Engineer: A tryptophan, the only one at this site, lies beside the last strand of our target, the 2,3-diphosphoglycerate-dependent phosphoglycerate mutase from Gammaproteobacteria.

The target sequence is: MSRSIWFVRHAQSEYNQKKLFTGWHDPNLTEHGIEKAQQLKKDLEGINFSHVFSSPLKRAYSTAMILAHEDKIVVDERLKERSYGDWSAKNKEEVKAIEGEENYRAARRGWNTSPPNGESLKDVSIRVKPFIENLPEQGNILVVSHGNTIRAISVLFGINSEESVSSFEIKVGTVLKV

The starting minibinder, 66 residues long, is: MSIDFEELQELFQENYLEVINYFQDLADEEDMTLIIYYFRDDDGRPAIELRVRINGKRRRFYKRLR

Here is the predicted structure of the unmutated complex.
């Protein structure tokens, strides 16, 4: 018996399209995002997912509803995106200009630094770790979540170190399978 | 599309993150899906595989990590 875990970053949302930090804000998928998620469903055709988990945020849940049958989806709050705190809904280039390059990179990409009133990547790893530890031991498991949450998960699985994760990106609609 | 997959195979061995990022940057502009596989091979060694579907064609890149 074997296990596979398929981590999917949700499809494009309105904030992604507008280059805004999203965090716990709850925008809808764009029409382009829906089309791309439907294509992803076709690319995953043939995989029988025994369990499906999703972040409660609409962009993730809507992606999960495209990829799987609604009655199979289990929502888990620990799968939410990193909170961007005071950066939420702000334009990424405007925040970068205000904060300066070094502070911006440390908070956006690094392990230990958070946006003001937000979460660090380490904080995300702490809340998501028990979710990972309690996953079924067998079967194909689908987990629809967010970019930074998947980056934190990559560290928990040893795919990245706390240092190398700063260079690791998962864009909308990309899958990390472990 | 003018992608040299043989050149990218060589680059994947040298710097797989660069190839992964290359395809992720193309994804919005092409009919493309990326799946990044991380697994332990038969010898227990970590490995990474990138599977790309682009314009109806499927390509695979594989590297055993040290």
């Amino acid at each position: 018996m074997s296990r596979s875990i398929w981590f999917v970053r949700h499809a494009q949302s309105e904030y992604n399209q507008k280059k805004l930090f999203t965090g716990w804000h709850d925008p809808n998928l764009t029409e382009h995002g829906i089309e791309k998620a439907q294509q992803l469903k076709k690319d995953l055709e043939g995989i029988n997912f025994s369990h499906v988990f999703s972040s409660p945020l609409k962009r993730a849940y809507s992606t999960a509803m495209i990829l799987a049958h609604e009655d199979k989806i289990v929502v888990d709050e620990r799968l939410k995106e990193r909170s961007y705190g005071d950066w939420s809904a702000k334009n990424k280039e405007e925040v970068k200009a205000i904060e300066g390059e070094e502070n911006y990179r440390a908070a956006r990409r690094g392990w230990n630094t958070s946006p003001p009133n937000g979460e660090s990547l380490k904080d995300v790893s702490i809340r998501v770790k028990p979710f990972i530890e309690n996953l079924p031991e067998q079967g194909n498991i689908l987990v629809v979540s967010h970019g930074n949450t998947i980056r934190a998960i990559s560290v928990l699985f040893g795919i990245n170190s706390e240092e190398s994760v700063s260079s690791f990106e998962i864009k909308v609609g990309t899958v990390l399978k472990v | 599309m003018s992608i040299d997959f043989e050149e990218l195979q060589e680059l994947f061995q040298e710097n797989y993150l660069e190839v992964i990022n290359y395809f992720q940057d193309l994804a919005d502009e092409e009919d493309m899906t990326l799946i990044i596989y991380y697994f332990r091979d038969d010898d227990g060694r970590p490995a990474i595989e990138l599977r790309v579907r682009i314009n109806g064609k499927r390509r695979r890149f594989y590297k055993r990590l040290r």

How do they meet?

Analyst: The structures and binding effects here all come from prediction, and none is an experimental finding. The binder's first strand pairs its backbone with target V175 and K177, while binder I35 and Y37 rest against that tryptophan, W6. The binder's second helix lies along the target loop from F168 to K171.

Engineer: The first trial changes the binder with L17->A + N21->R. What happens?

Analyst: Predicted binding is about the same, so the starting design remains the running best. On the second helix, alanine gives up the contact L17 makes with target F168, and R21, like the asparagine, only grazes target S167. The leucine contact may be dispensable, unless the arginine compensates.

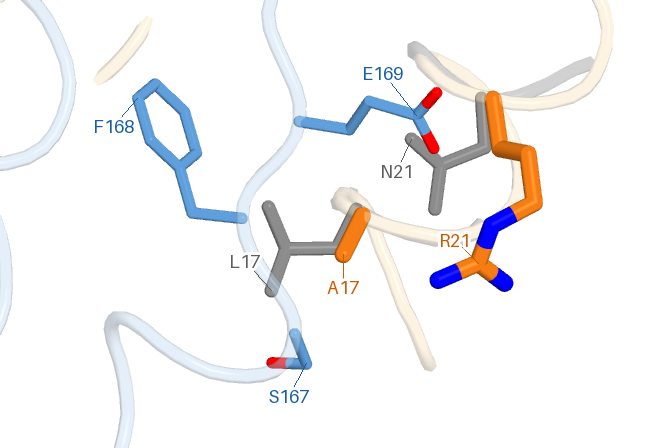
Binder edits L17->A + N21->R, with old side chains in gray, new ones in orange, and target S167, F168 and E169 in blue. In every panel, a dashed line is a polar contact in that particular model; the discussion ignores those that don't recur across predictions.

Engineer: What about T33->L + Y38->W, on the first strand?

Analyst: That is a poorer predicted binder. Leucine still touches target D43 but lacks threonine's hydroxyl and loses the hydrogen bond to it. W38 preserves the tyrosine's contacts with target I159 and K177. The missing bond is a plausible cause, though the larger ring may contribute.

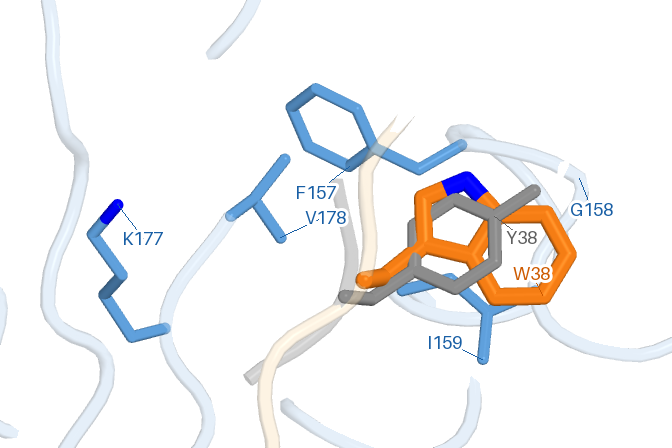
Binder Y38->W beside target F157, I159 and K177.

Engineer: How does D25->P + R53->K fare?

Analyst: It is predicted to weaken binding. Binder D25 loses its salt bridge to target K171, and proline tends to disrupt helices. On the second strand, K53 keeps the salt bridge to target D43 but lacks arginine's packing against that residue and target Q39. Either loss could matter.

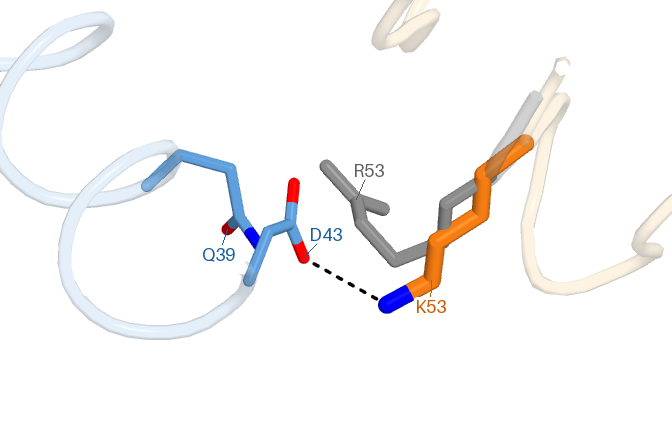
Binder R53->K with target Q39 and D43.

Engineer: And I35->E + I36->W?

Analyst: The result is a far poorer predicted binder. In the running best, I35 sits against target W6 and V175, while I36 pairs with the target strand and touches its L176. The variant cannot be placed reliably, so its contacts are unknown. A charge on a nonpolar patch and a bulky ring next door could each disturb the pairing.

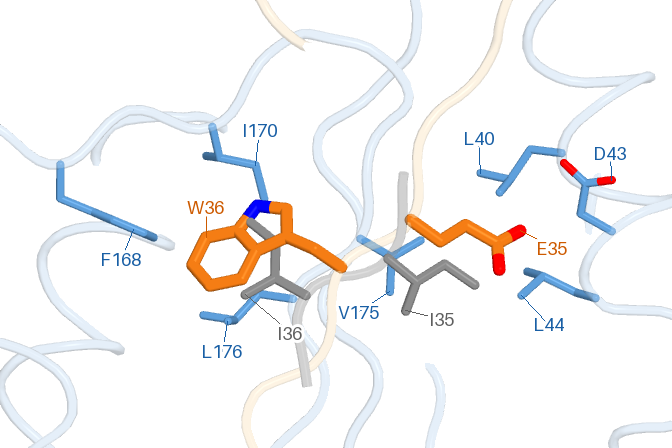
Binder I35->E + I36->W among target L44, F168, I170, V175 and L176.

Engineer: What comes of D28->S + Y38->E?

Analyst: Binding is predicted to weaken sharply, and no dependable arrangement emerges. Binder D28, on the second helix, only brushes target H32, whereas Y38 lies against target I159. Trading that ring for a charge seems the likelier problem, but the edits are not separated.

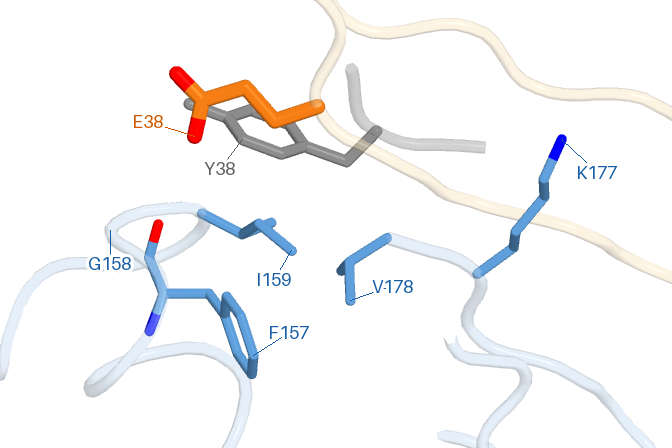
Binder Y38->E near target F157, I159 and K177.

Engineer: Next is E30->V + I36->Y.

Analyst: This pair is predicted to weaken binding greatly. Binder E30, in a loop, ordinarily bonds to target K36 through its backbone, which valine could also do in principle. The variant's placement is uncertain, so I can only infer that tyrosine fits badly where isoleucine meets target L176.

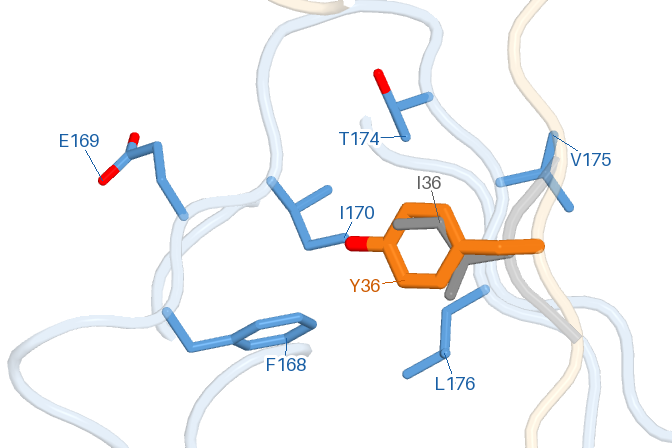
Binder I36->Y, overlaid on the earlier design's pose, with target F168, I170 and L176.

Engineer: What does Y38->V + R53->H do?

Analyst: It makes a much poorer predicted binder, with no trustworthy bound structure. Valine has less reach than tyrosine toward target I159. Histidine, shorter than arginine and mostly neutral, is unlikely to maintain the salt bridge to target D43. Both contacts may suffer together.

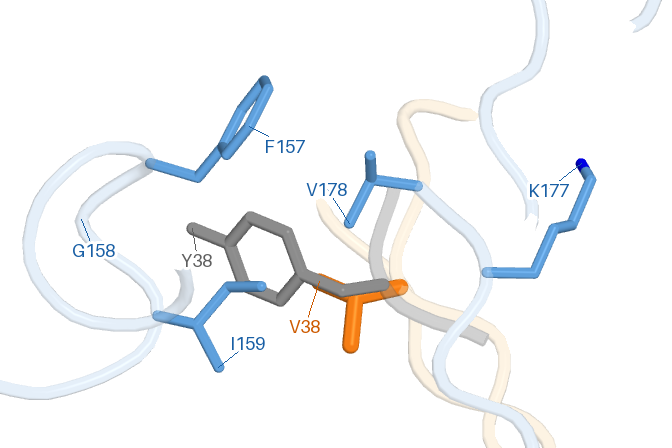
Binder Y38->V facing target F157, I159 and K177.

Engineer: How about E30->Q + L34->F?

Analyst: Those edits are predicted to weaken binding. Q30 retains the backbone bond to target K36. F34 leans on target T174, but the backbone pairing that L34 makes with target V175 disappears. Perhaps accommodating the ring pulls the strands apart there.

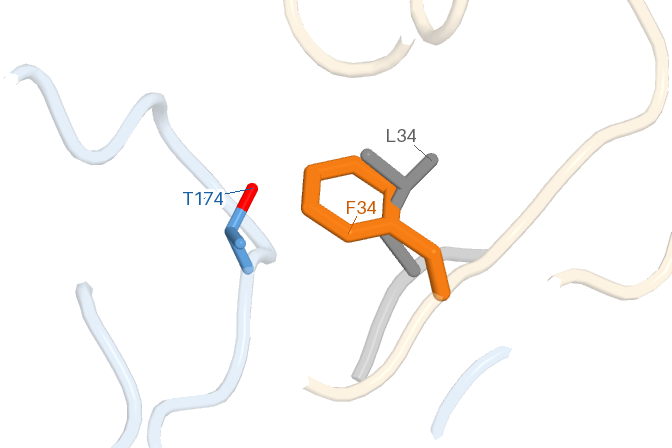
Binder L34->F next to target T174.

Engineer: And N21->E + I35->L?

Analyst: That variant is a far poorer predicted binder. E21 loses the asparagine's faint contacts with target S167 and E169. L35 still meets target V175 but no longer W6, and binder Q24 drops its hydrogen bond to target T174. Isoleucine's branching near the backbone may suit this strand better, or the new glutamate may be repelled by target E169.

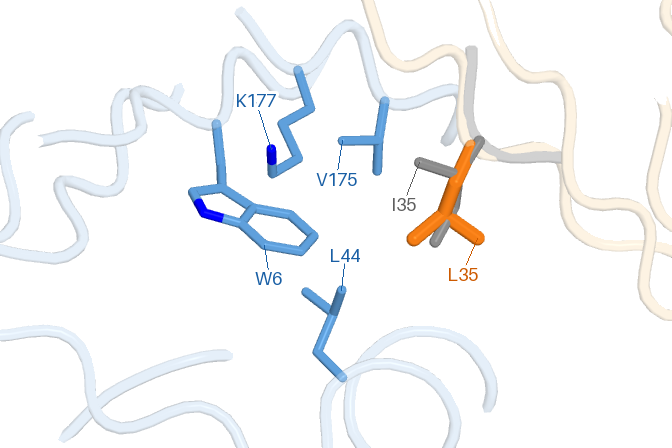
Binder I35->L with target W6, L44, V175 and K177.

Engineer: Where does I36->F + Y38->N leave things?

Analyst: It is predicted to weaken binding severely, leaving no reliable model of the complex. Both binder positions normally pair with the target strand. Phenylalanine may crowd the space by target L176, while small, polar asparagine offers target I159 little nonpolar surface.

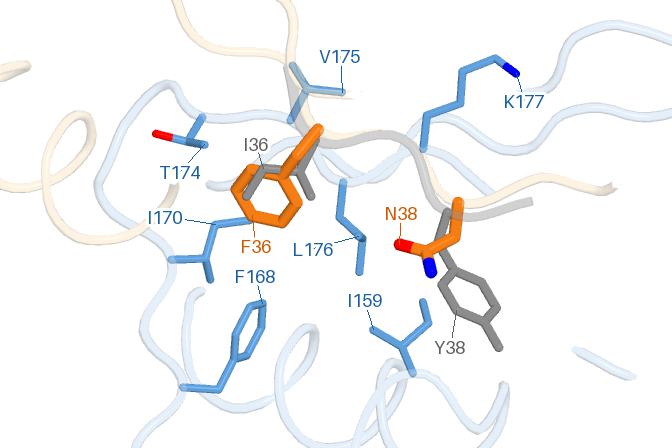
Binder I36->F + Y38->N alongside target I159, F168, L176 and K177.

Engineer: What follows from Q24->K + I36->D?

Analyst: A much poorer predicted binder. On the second helix, Q24 normally bonds to target T174 and the backbone of target E169 and K171. The new contacts cannot be read with confidence, but lysine would bring positive charge toward target K171, and aspartate would put a charge against nonpolar target L176.

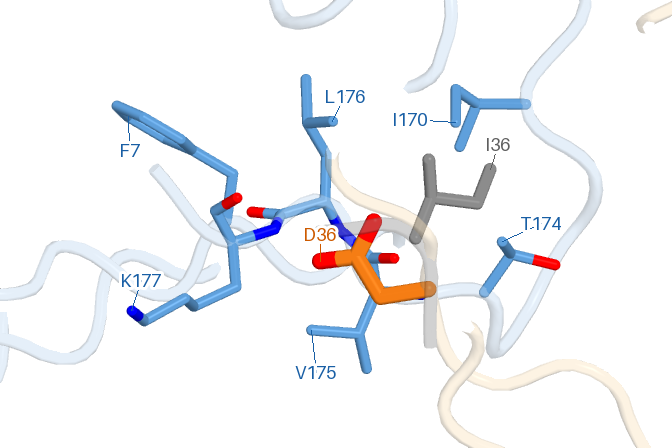
Binder I36->D, superimposed on the earlier design's pose, near target I170, V175 and L176.

Engineer: Then L17->E + D25->L, both on the second helix?

Analyst: Together they are predicted to weaken binding. E17 leaves target F168 and merely skims target S167, while L25 cannot form the salt bridge to target K171. Since losing the F168 contact is tolerated in the first trial, I suspect the salt bridge, though the added charge could also count.

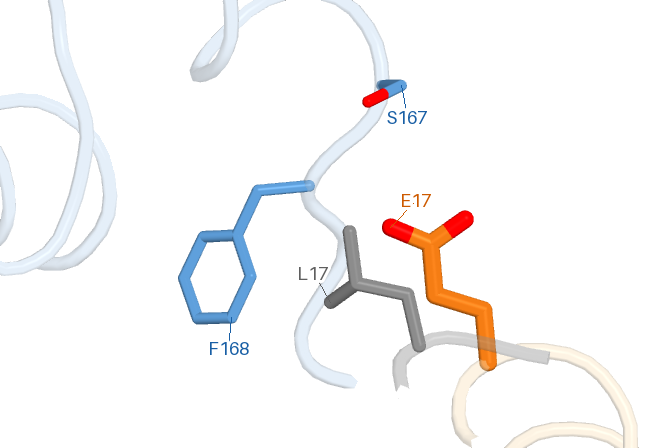
Binder L17->E beside target S167 and F168.

Engineer: What is the outcome of Q24->D + R53->Y?

Analyst: The design is a poorer predicted binder, and it sits differently on the target. D24 gains a salt bridge to target K171 but forfeits glutamine's hydrogen bonds. Y53 still rests on target Q39 and D43, with a hydrogen bond to D43 replacing the salt bridge. The new contacts apparently do not repay the losses.

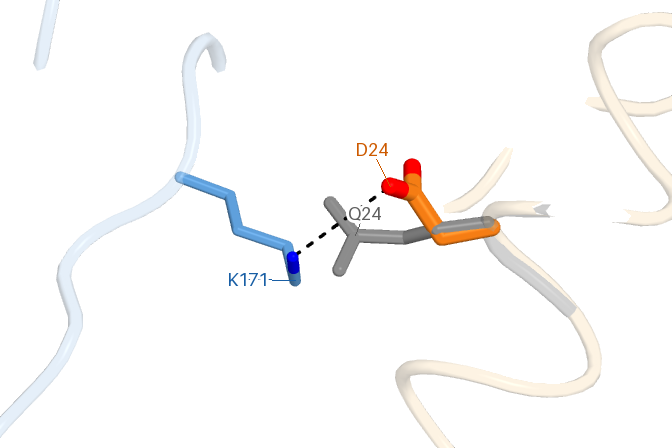
Binder Q24->D by target K171, with the old binder overlaid on the new pose.

Engineer: How does A27->S + P46->R compare?

Analyst: It is a better predicted binder and becomes the running best. On the second helix, S27 loses alanine's backbone bond to target K36 and just grazes target K171. R46 brushes target G158, where proline has no steady contact, and binder Q24 gains a backbone bond to target K171. These contacts explain little. Removing proline from the second strand might help that strand form.

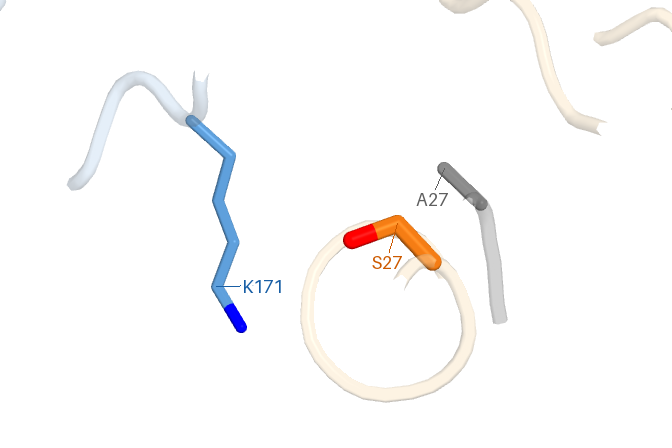
Binder A27->S near target K171.

Engineer: On that design, what about L34->V + F39->Y?

Analyst: The pair is predicted to strengthen binding, so both edits carry forward. V34 touches target T174 and pairs with target V175, as leucine does by this stage. Neither ring at binder position 39 makes steady target contact. Elsewhere, binder Q24 settles against target T174 and loses its recently gained backbone bond, while S27 recovers the one to target K36. Valine's preference for strands may improve the seating, but its share is not isolated.

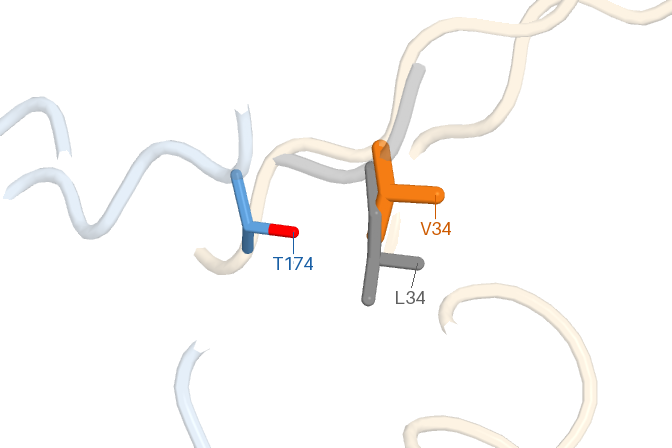
Binder L34->V against target T174.

Engineer: And adding D28->E + M32->V?

Analyst: That yields a better predicted binder, the new running best. D28 only skims target H32 and V172, whereas E28 lies against target K171, forms a salt bridge with it, and bonds through its backbone to target H32. Glutamate's extra carbon plausibly supplies the reach. On the first strand, V32 keeps methionine's backbone bond to target K36 and may also contribute.

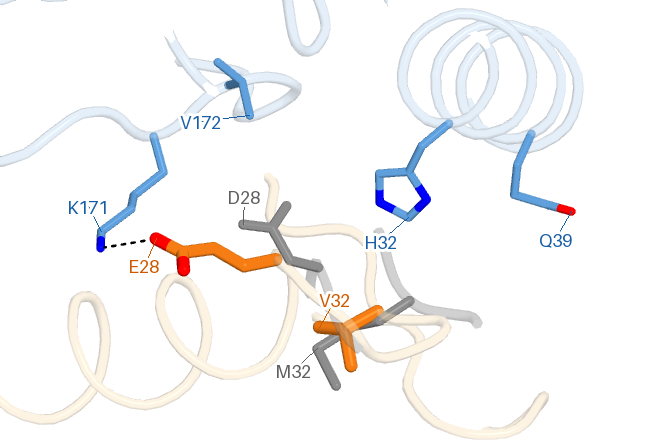
Binder D28->E + M32->V with target H32, Q39, K171 and V172.

Engineer: Which design is best overall?

Analyst: The one carrying A27->S + D28->E + M32->V + L34->V + F39->Y + P46->R. It is a far better predicted binder than the start, with a confidently modelled interface.

Its sequence is: MSIDFEELQELFQENYLEVINYFQDLSEEEDVTVIIYYYRDDDGRRAIELRVRINGKRRRFYKRLR

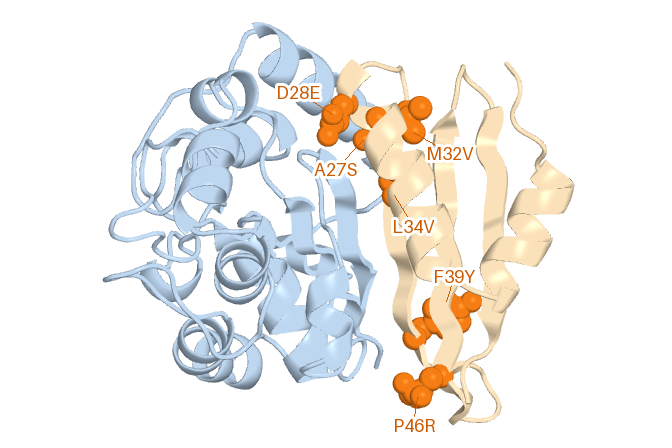
The whole final complex, with the target pale blue, the binder pale orange, and side chains that differ from the start as orange spheres.

Engineer: So what does this target want from a binder?

Analyst: The predictions favor a binder strand paired with target V175 and K177, carrying branched, nonpolar V34, I35 and I36. Beyond them, binder Y37 covers target W6, and Y38 meets target I159. Target D43 is served by the hydroxyl of binder T33 and the long, positive side chain of R53. On the binder's second helix, the predictions favor Q24 for hydrogen bonding and acidic D25 and E28 around target K171.

They disfavor charges at binder positions 35, 36 and 38, aromatic rings at 34 or 36, small replacements for Y38, and giving up the salt bridges. Because every trial pairs two edits, each preference for a single position remains an inference.